Researcher: The target is the photosystem II reaction center protein Psb28 from Synechococcus sp.

Target sequence: MASIEFSPGIQEVPTQVRVLKSKTGNRGSAIFRFEDLKSDTQNILGMRMIDEEGELTTRNIRAKFLNGEFKALEVTYDMETEAEWDRFLRFMERFSAANQMGMA

Starting nanobody, numbered sequentially: EVQLLESGGGEVQPGGSLRLSCAASGSTSGTLSQSWYRQAPGKQREWVSTIGSSGSTYYAESVKGRFTISRDNAKNTLYLQMSSLRAEDTAVYYCARLDLDEDRNGLFILYWGQGTLVTVKP

A model of the two together, with the target as the first chain:
């Protein structure tokens, strides 16, 4: 039902998702780490989070290297409002339900 | 650790109503969302409804207008009021809770109940 894609039709599962939320406001970020990509990294323009309510997207993508070797893609999704948080959390819940192992 | 226990399932006629309950126990600080899912025989578990931390409610299109999600924070209980039930609503219903694990630096934890069976007789 819910999926994350860099390339259309190629589903990815992050190795880690971290959440940073301001205690005093609605600002926050989710930071995804992907260490085992199926997609070709040279043509990545953004990340799509897809569920039955539509798509959430971000272009805040950084490649991480160690000793010249690709190690991970880190993706940041920023949120400014409570509505954005609620929508993101519904996606993450559905994604976690679909994948069972990625979110504990 | 959070433990979830559903109740309220049973057999009903088409057009009937049921109210499901999900009692939570254990630490509930850091709860981000509370939801209902269902799984019909031979099908994958599907999302039904969510109530967010702010109290906003969201529904799958197939149940919109017929089901109402609510919660009682004092009793730490999540509810699903189901009305105008149809044969296709027959499933095991699960409650779910998405928490933020502050001990693990903000990782998500998804808790599940054991499920309660709803049968809508043809």
């Amino acid at each position: 039902m819910a999926s994350i894609e860099f390339s259309p039709g190629i589903q990815e599962v992050p190795t880690q998702v971290r959440v940073l939320k301001s205690k005093t406001g609605n600002r926050g970020s989710a930071i995804f780490r992907f260490e085992d990509l199926k997609s070709d990294t040279q043509n990545i323009l953004g990340m799509r989070m897809i569920d039955e309510e539509g798509e959430l997207t971000t272009r805040n993508i950084r490649a991480k290297f160690l000793n010249g070797e690709f190690k991970a893609l880190e993706v940041t999704y920023d949120m400014e409002t409570e509505a954005e948080w609620d929508r993101f959390l519904r996606f993450m819940e559905r994604f976690s339900a679909a994948n069972q192992m990625g979110m504990a | 650790e959070v433990q979830l226990l559903e109740s309220g399932g049973g057999e009903v006629q088409p057009g009937g109503s049921l109210r499901l309950s999900c009692a939570a126990s254990g630490s509930t600080s850091g709860t981000l969302s509370q939801s209902w899912y269902r799984q019909a025989p031979g099908k994958q578990r599907e999302w039904v409804s969510t109530i967010g931390s702010s109290g906003s409610t969201y529904y799958a299109e197939s149940v919109k207008g017929r089901f109402t999600i609510s919660r009682d924070n004092a009793k730490n209980t999540l509810y699903l009021q189901m009305s105008s039930l149809r044969a296709e609503d027959t499933a095991v219903y699960y409650c779910a809770r998405l928490d933020l694990d502050e001990d693990r630096n903000g990782l998500f934890i998804l808790y599940w109940g054991q499920g309660t069976l709803v049968t809508v007789k043809p």

Modeller: All structures here are computed, and each outcome reflects a predicted interface rather than a measured affinity.

Researcher: What does Tyr58→Gln do in the binder's CDR2?

Modeller: This mutant is predicted to bind far worse. Tyr58 hydrogen-bonds to target Asp86 and rests against both Asp86 and Arg90. With glutamine, no reliable binding arrangement emerges, perhaps because an amide cannot replace the ring's broad surface.

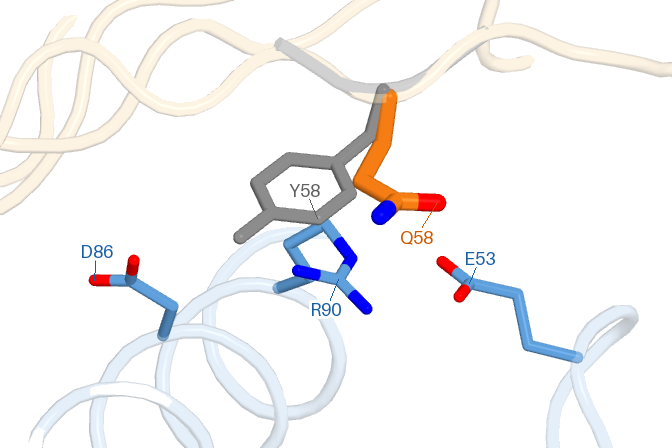
Tyr58→Gln overlaid on the earlier pose, with the old side chain gray, the new one orange, and target Glu53, Asp86 and Arg90 blue. Throughout, dashed lines are the polar contacts of just the one model drawn; the text follows the consensus of the predictions, so the two can differ.

Researcher: And Arg104→Phe, in CDR3?

Modeller: Predicted binding is about the same. Neither side chain keeps a steady contact with the target, which may be why trading a charge for a ring matters so little.

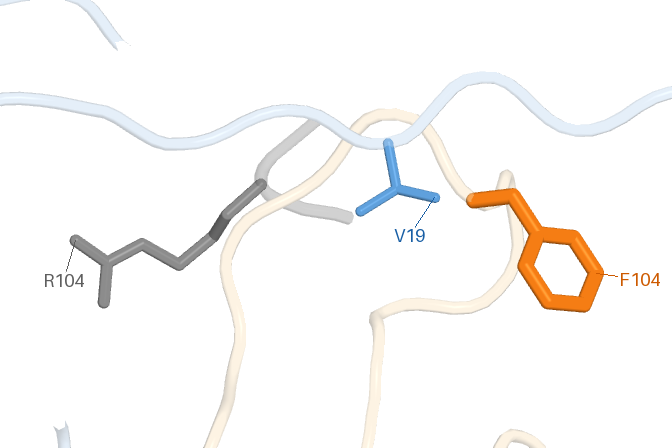
Arg104→Phe with target Val19, the old binder overlaid on the new pose.

Researcher: What about Ser33→Gln, in CDR1?

Modeller: The modelled interface improves, and this becomes the baseline. Serine only grazes target Glu93. Glutamine hydrogen-bonds to Glu93 and to the backbone of target Leu89, and lies against that leucine too. Its extra length seems to bring a polar group within reach of the helix. Binder Leu110 also gains contact with Glu93.

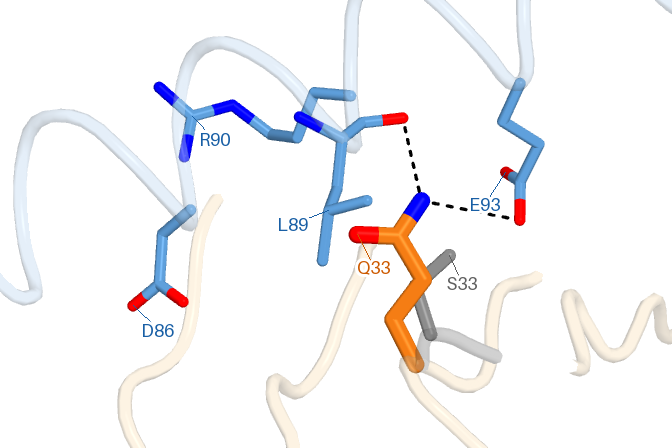
Ser33→Gln with target Asp86, Leu89, Arg90 and Glu93.

Researcher: How does Gly52→Ser fare in CDR2?

Modeller: It is predicted to bind better and is carried forward. Glycine has no steady partner, while serine brushes target Asp86. Farther away, binder Leu100 meets target Val19, and binder Leu110 forms a backbone hydrogen bond with target Gly102. Serine may help indirectly by making CDR2 less flexible.

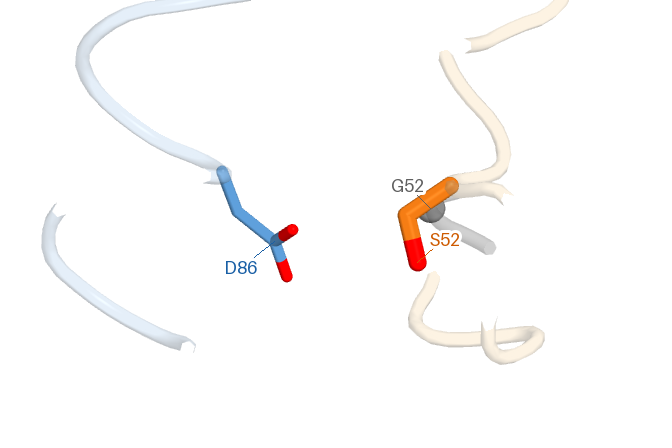
Gly52→Ser with target Asp86.

Researcher: And Ser52→Arg at the same position?

Modeller: The modelled interface deteriorates, so serine stays. Arginine makes a salt bridge with target Asp86 and presses against Asp86 and Leu89. However, binder Thr50, Leu110 and Tyr111 lose their respective contacts with target Arg90, Gly102 and Ala104. Accommodating the long side chain probably costs more than the salt bridge returns.

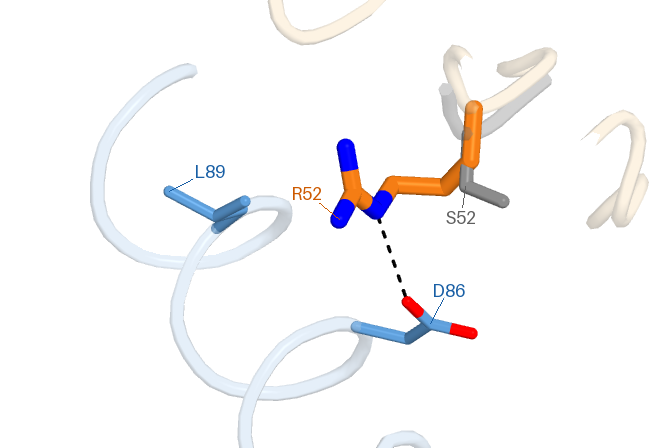
Ser52→Arg with target Asp86 and Leu89.

Researcher: What comes of Ser54→Gly + Gly106→Pro, in CDR2 and CDR3?

Modeller: Predicted binding hardly changes, and neither is kept. Position 54 gives up its hydrogen bond to target Glu82. Gly106 skims target Val17, Arg18 and Val19, whereas proline skims only Val17. These contacts appear dispensable, though the substitutions could offset each other.

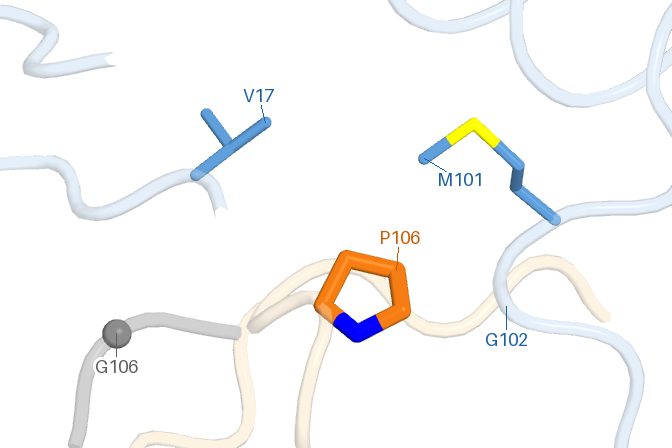
Gly106→Pro with target Val17, Met101 and Gly102, the old binder overlaid on the new pose.

Researcher: What about Phe108→Leu, in CDR3?

Modeller: The prediction is level with the baseline, which keeps phenylalanine. The ring covers target Val17, Val19, Leu89 and Met92, a hydrophobic patch between strand and helix. Leucine retains Val19 and Met92, apparently enough even though binder Leu110 and Tyr111 lose their links to target Gly102 and Ala104.

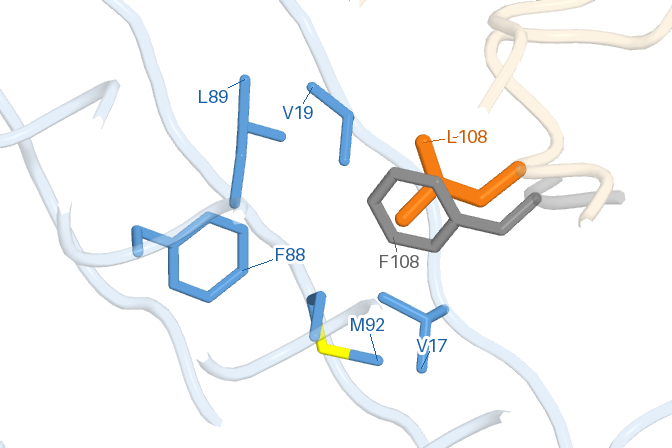
Phe108→Leu with target Val17, Val19, Phe88, Leu89 and Met92.

Researcher: And Leu98→Pro + Leu100→Lys, both in CDR3?

Modeller: The modelled interface deteriorates sharply. The leucines lie against target Glu93 and Val19 respectively, and the mutant cannot be placed with confidence. Proline may distort the loop's base, and lysine may put a charge beside a hydrophobic surface, but their effects cannot be separated.

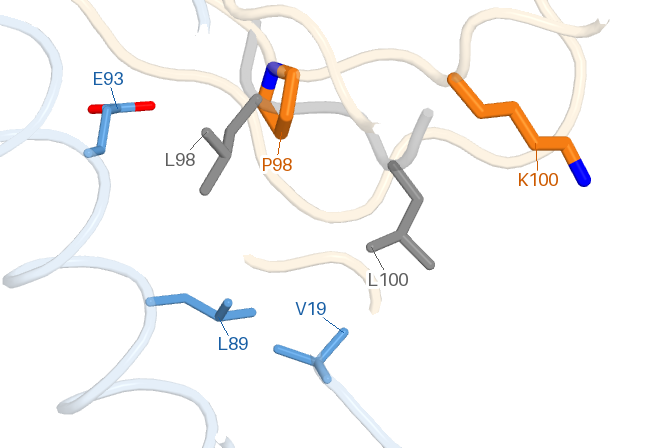
Leu98→Pro + Leu100→Lys overlaid on the earlier pose, with target Val19, Leu89 and Glu93.

Researcher: How does Ser52→Gly + Gly106→Pro compare?

Modeller: It is predicted to bind worse. Position 52 still brushes target Asp86, and proline again grazes only target Val17, but binder Leu100 and Tyr111 part from target Val19 and Ala104. Losing serine is the likelier cause, since adding it helps and the proline is tolerated alongside Ser54→Gly.

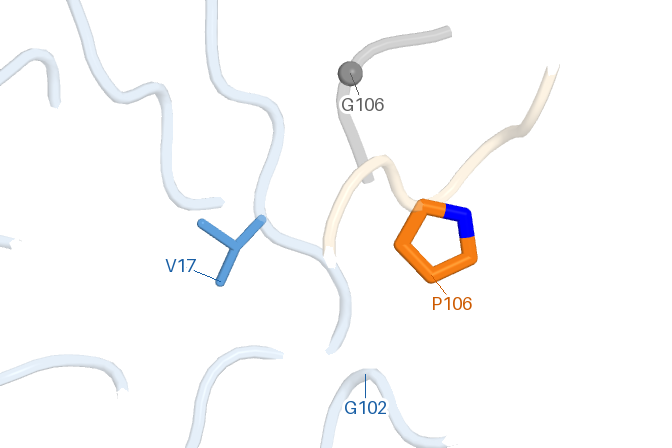
Gly106→Pro with target Val17 and Gly102, the old binder overlaid on the new pose.

Researcher: What happens with Phe108→Gly?

Modeller: Predicted binding is worse. Glycine has no side chain to cover the hydrophobic patch, and binder Trp47, Leu98 and Leu100 lose contact with target Arg90, Glu93 and Val19 respectively. Binder Asn105 picks up target Leu20, apparently too little compensation. Given that leucine is tolerated, position 108 seems to need hydrophobic bulk, though not necessarily a ring.

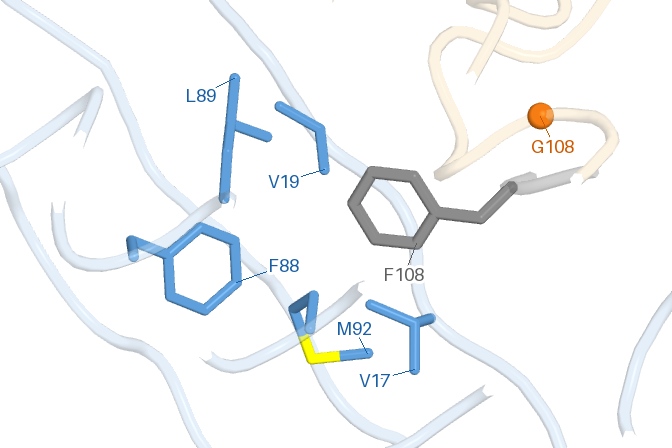
Phe108→Gly with target Val17, Val19, Phe88, Leu89 and Met92.

Researcher: And Tyr111→Trp, at the end of CDR3?

Modeller: The modelled interface is about as good as before, and tyrosine stays. Tyrosine leans on target Ala104, while tryptophan finds no lasting partner, suggesting that this contact contributes little.

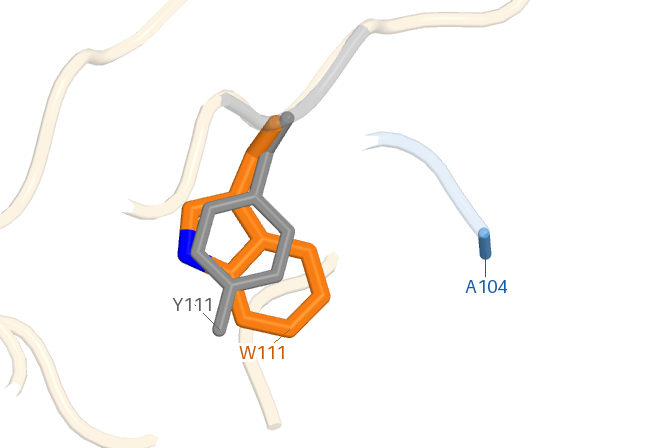
Tyr111→Trp with target Ala104.

Researcher: What does Asn105→Gly + Phe108→Leu do in that loop?

Modeller: This mutant is predicted to bind better and becomes the baseline. Asn105 lightly touches target Arg18, and glycine grazes both Arg18 and Leu20. Leu108 again keeps target Val19 and Met92. Binder Tyr37 gains target Ala97, while binder Trp47 and Leu98 lose target Arg90 and Glu93.

Phe108→Leu alone is neutral, so the gain seems to depend on Gly105, by itself or together with leucine. Glycine may let the loop turn more easily beside the target's strand, but the contacts don't settle this.

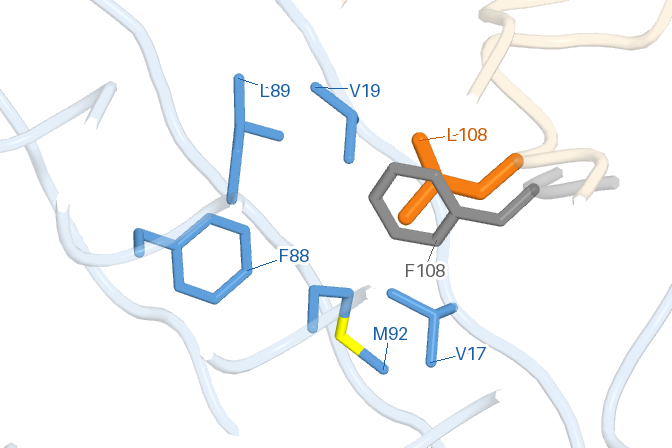
Phe108→Leu in the double mutant, with target Val17, Val19, Phe88, Leu89 and Met92.

Researcher: What about Ser52→Tyr, in CDR2?

Modeller: It is predicted to bind far worse. Serine sits lightly against target Asp86, whereas tyrosine yields no dependable placement of the binder. Alongside the glycine and arginine results, this suggests a site that benefits from a small side chain but has little room for a large one.

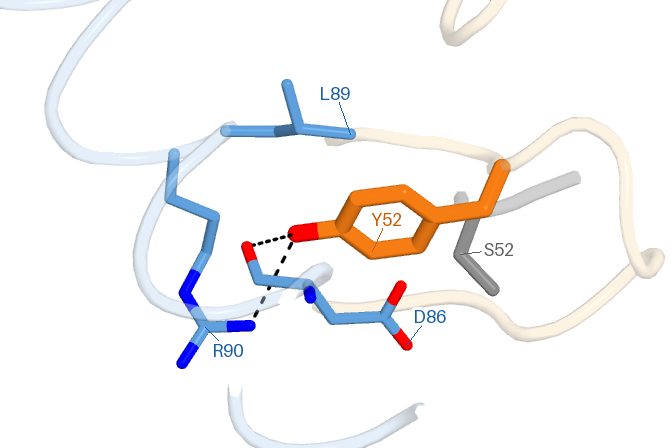
Ser52→Tyr with target Asp86, Leu89 and Arg90.

Researcher: And Tyr58→Arg?

Modeller: The modelled interface deteriorates greatly. Arginine still lies against target Arg90, but loses Asp86 and brings its positive charge close to target Arg94. Binder Gln33 lets go of target Leu89, and binder Trp47 of Arg94, although binder Leu108 gains packing and a backbone hydrogen bond with target Val17. Repulsion may contribute, but neutral glutamine also fares badly, so losing tyrosine's ring and hydroxyl is the likely common cause.

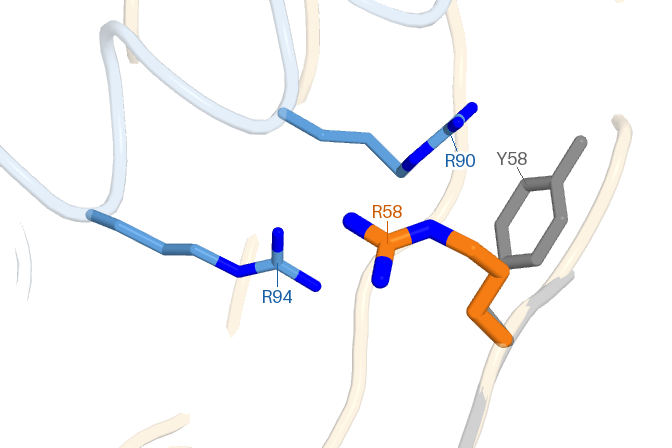
Tyr58→Arg with target Arg90 and Arg94, the old binder overlaid on the new pose.

Researcher: How does Glu102→Asp fare in CDR3?

Modeller: Predicted binding is much the same, and the baseline stands. Glutamate only just reaches target Lys23, and the shorter aspartate has no steady contact, so that charge pairing seems unimportant. Binder Tyr58 also loses its packing against target Asp86, without evident cost.

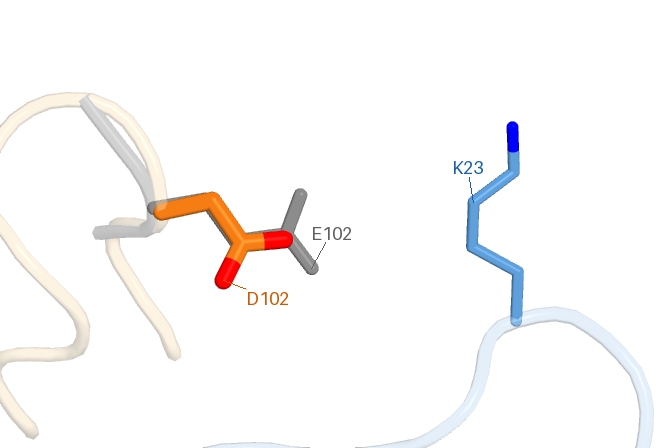
Glu102→Asp with target Lys23.

Researcher: What about Arg104→Leu?

Modeller: The modelled interface neither improves nor deteriorates, so arginine stays. Like arginine and phenylalanine, leucine finds no stable partner on the target from this position.

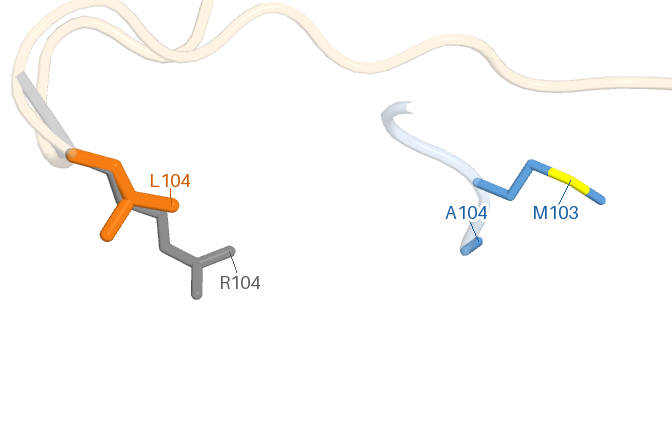
Arg104→Leu with target Met103 and Ala104.

Researcher: And Ser54→Gly by itself?

Modeller: Predicted binding is essentially unchanged, and serine is retained. Its hydrogen bond to target Glu82 gives way to a glancing contact. Water can often substitute for such bonds, which may explain the tolerance.

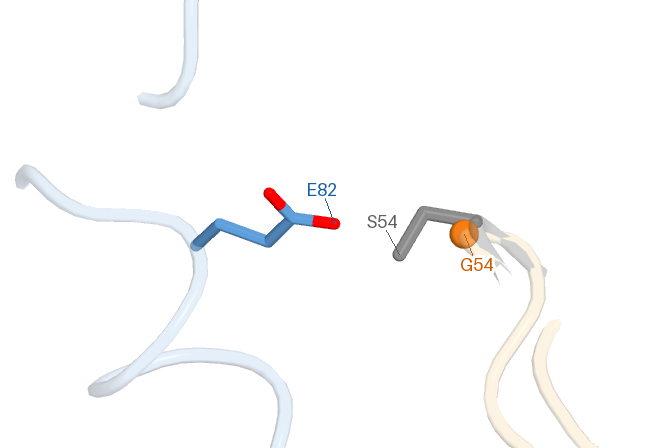
Ser54→Gly with target Glu82.

Researcher: Which design is best overall?

Modeller: The one carrying Ser33→Gln + Gly52→Ser + Asn105→Gly + Phe108→Leu. It is predicted to bind far better than the starting nanobody, and its interface is modelled with confidence.

Its sequence: EVQLLESGGGEVQPGGSLRLSCAASGSTSGTLQQSWYRQAPGKQREWVSTISSSGSTYYAESVKGRFTISRDNAKNTLYLQMSSLRAEDTAVYYCARLDLDEDRGGLLILYWGQGTLVTVKP

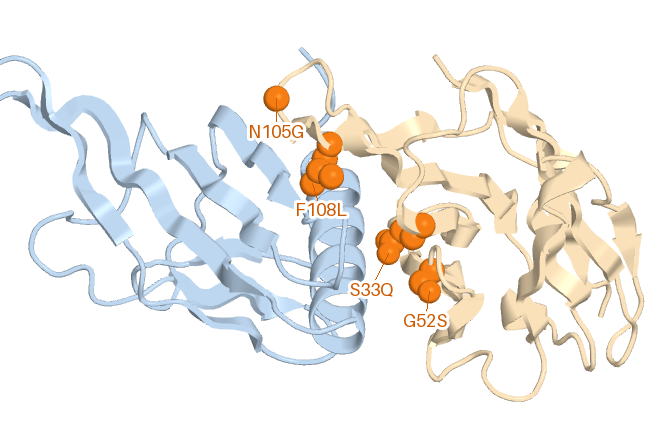
The final complex, with the target pale blue, the binder pale orange and the substituted side chains as orange spheres.

Researcher: What does this target want from a binder?

Modeller: Along the target's helix, the predictions favor tyrosine at binder position 58 against Asp86 and Arg90, glutamine at 33 hydrogen-bonding to Glu93 and the Leu89 backbone, and a small serine at 52. The binder's framework aromatics Tyr37, Trp47 and Trp112 also meet this helix, though no mutant tests them.

Beside the target's strand, they favor a substantial hydrophobic side chain at binder position 108 over Val19 and Met92, best as leucine paired with glycine at 105. Binder positions 54, 102, 104 and 111 tolerate the substitutions tried.

The predictions disfavor bulk at 52, even when it brings a salt bridge, as well as glutamine or arginine at 58, glycine at 108, and proline at 98 combined with lysine at 100.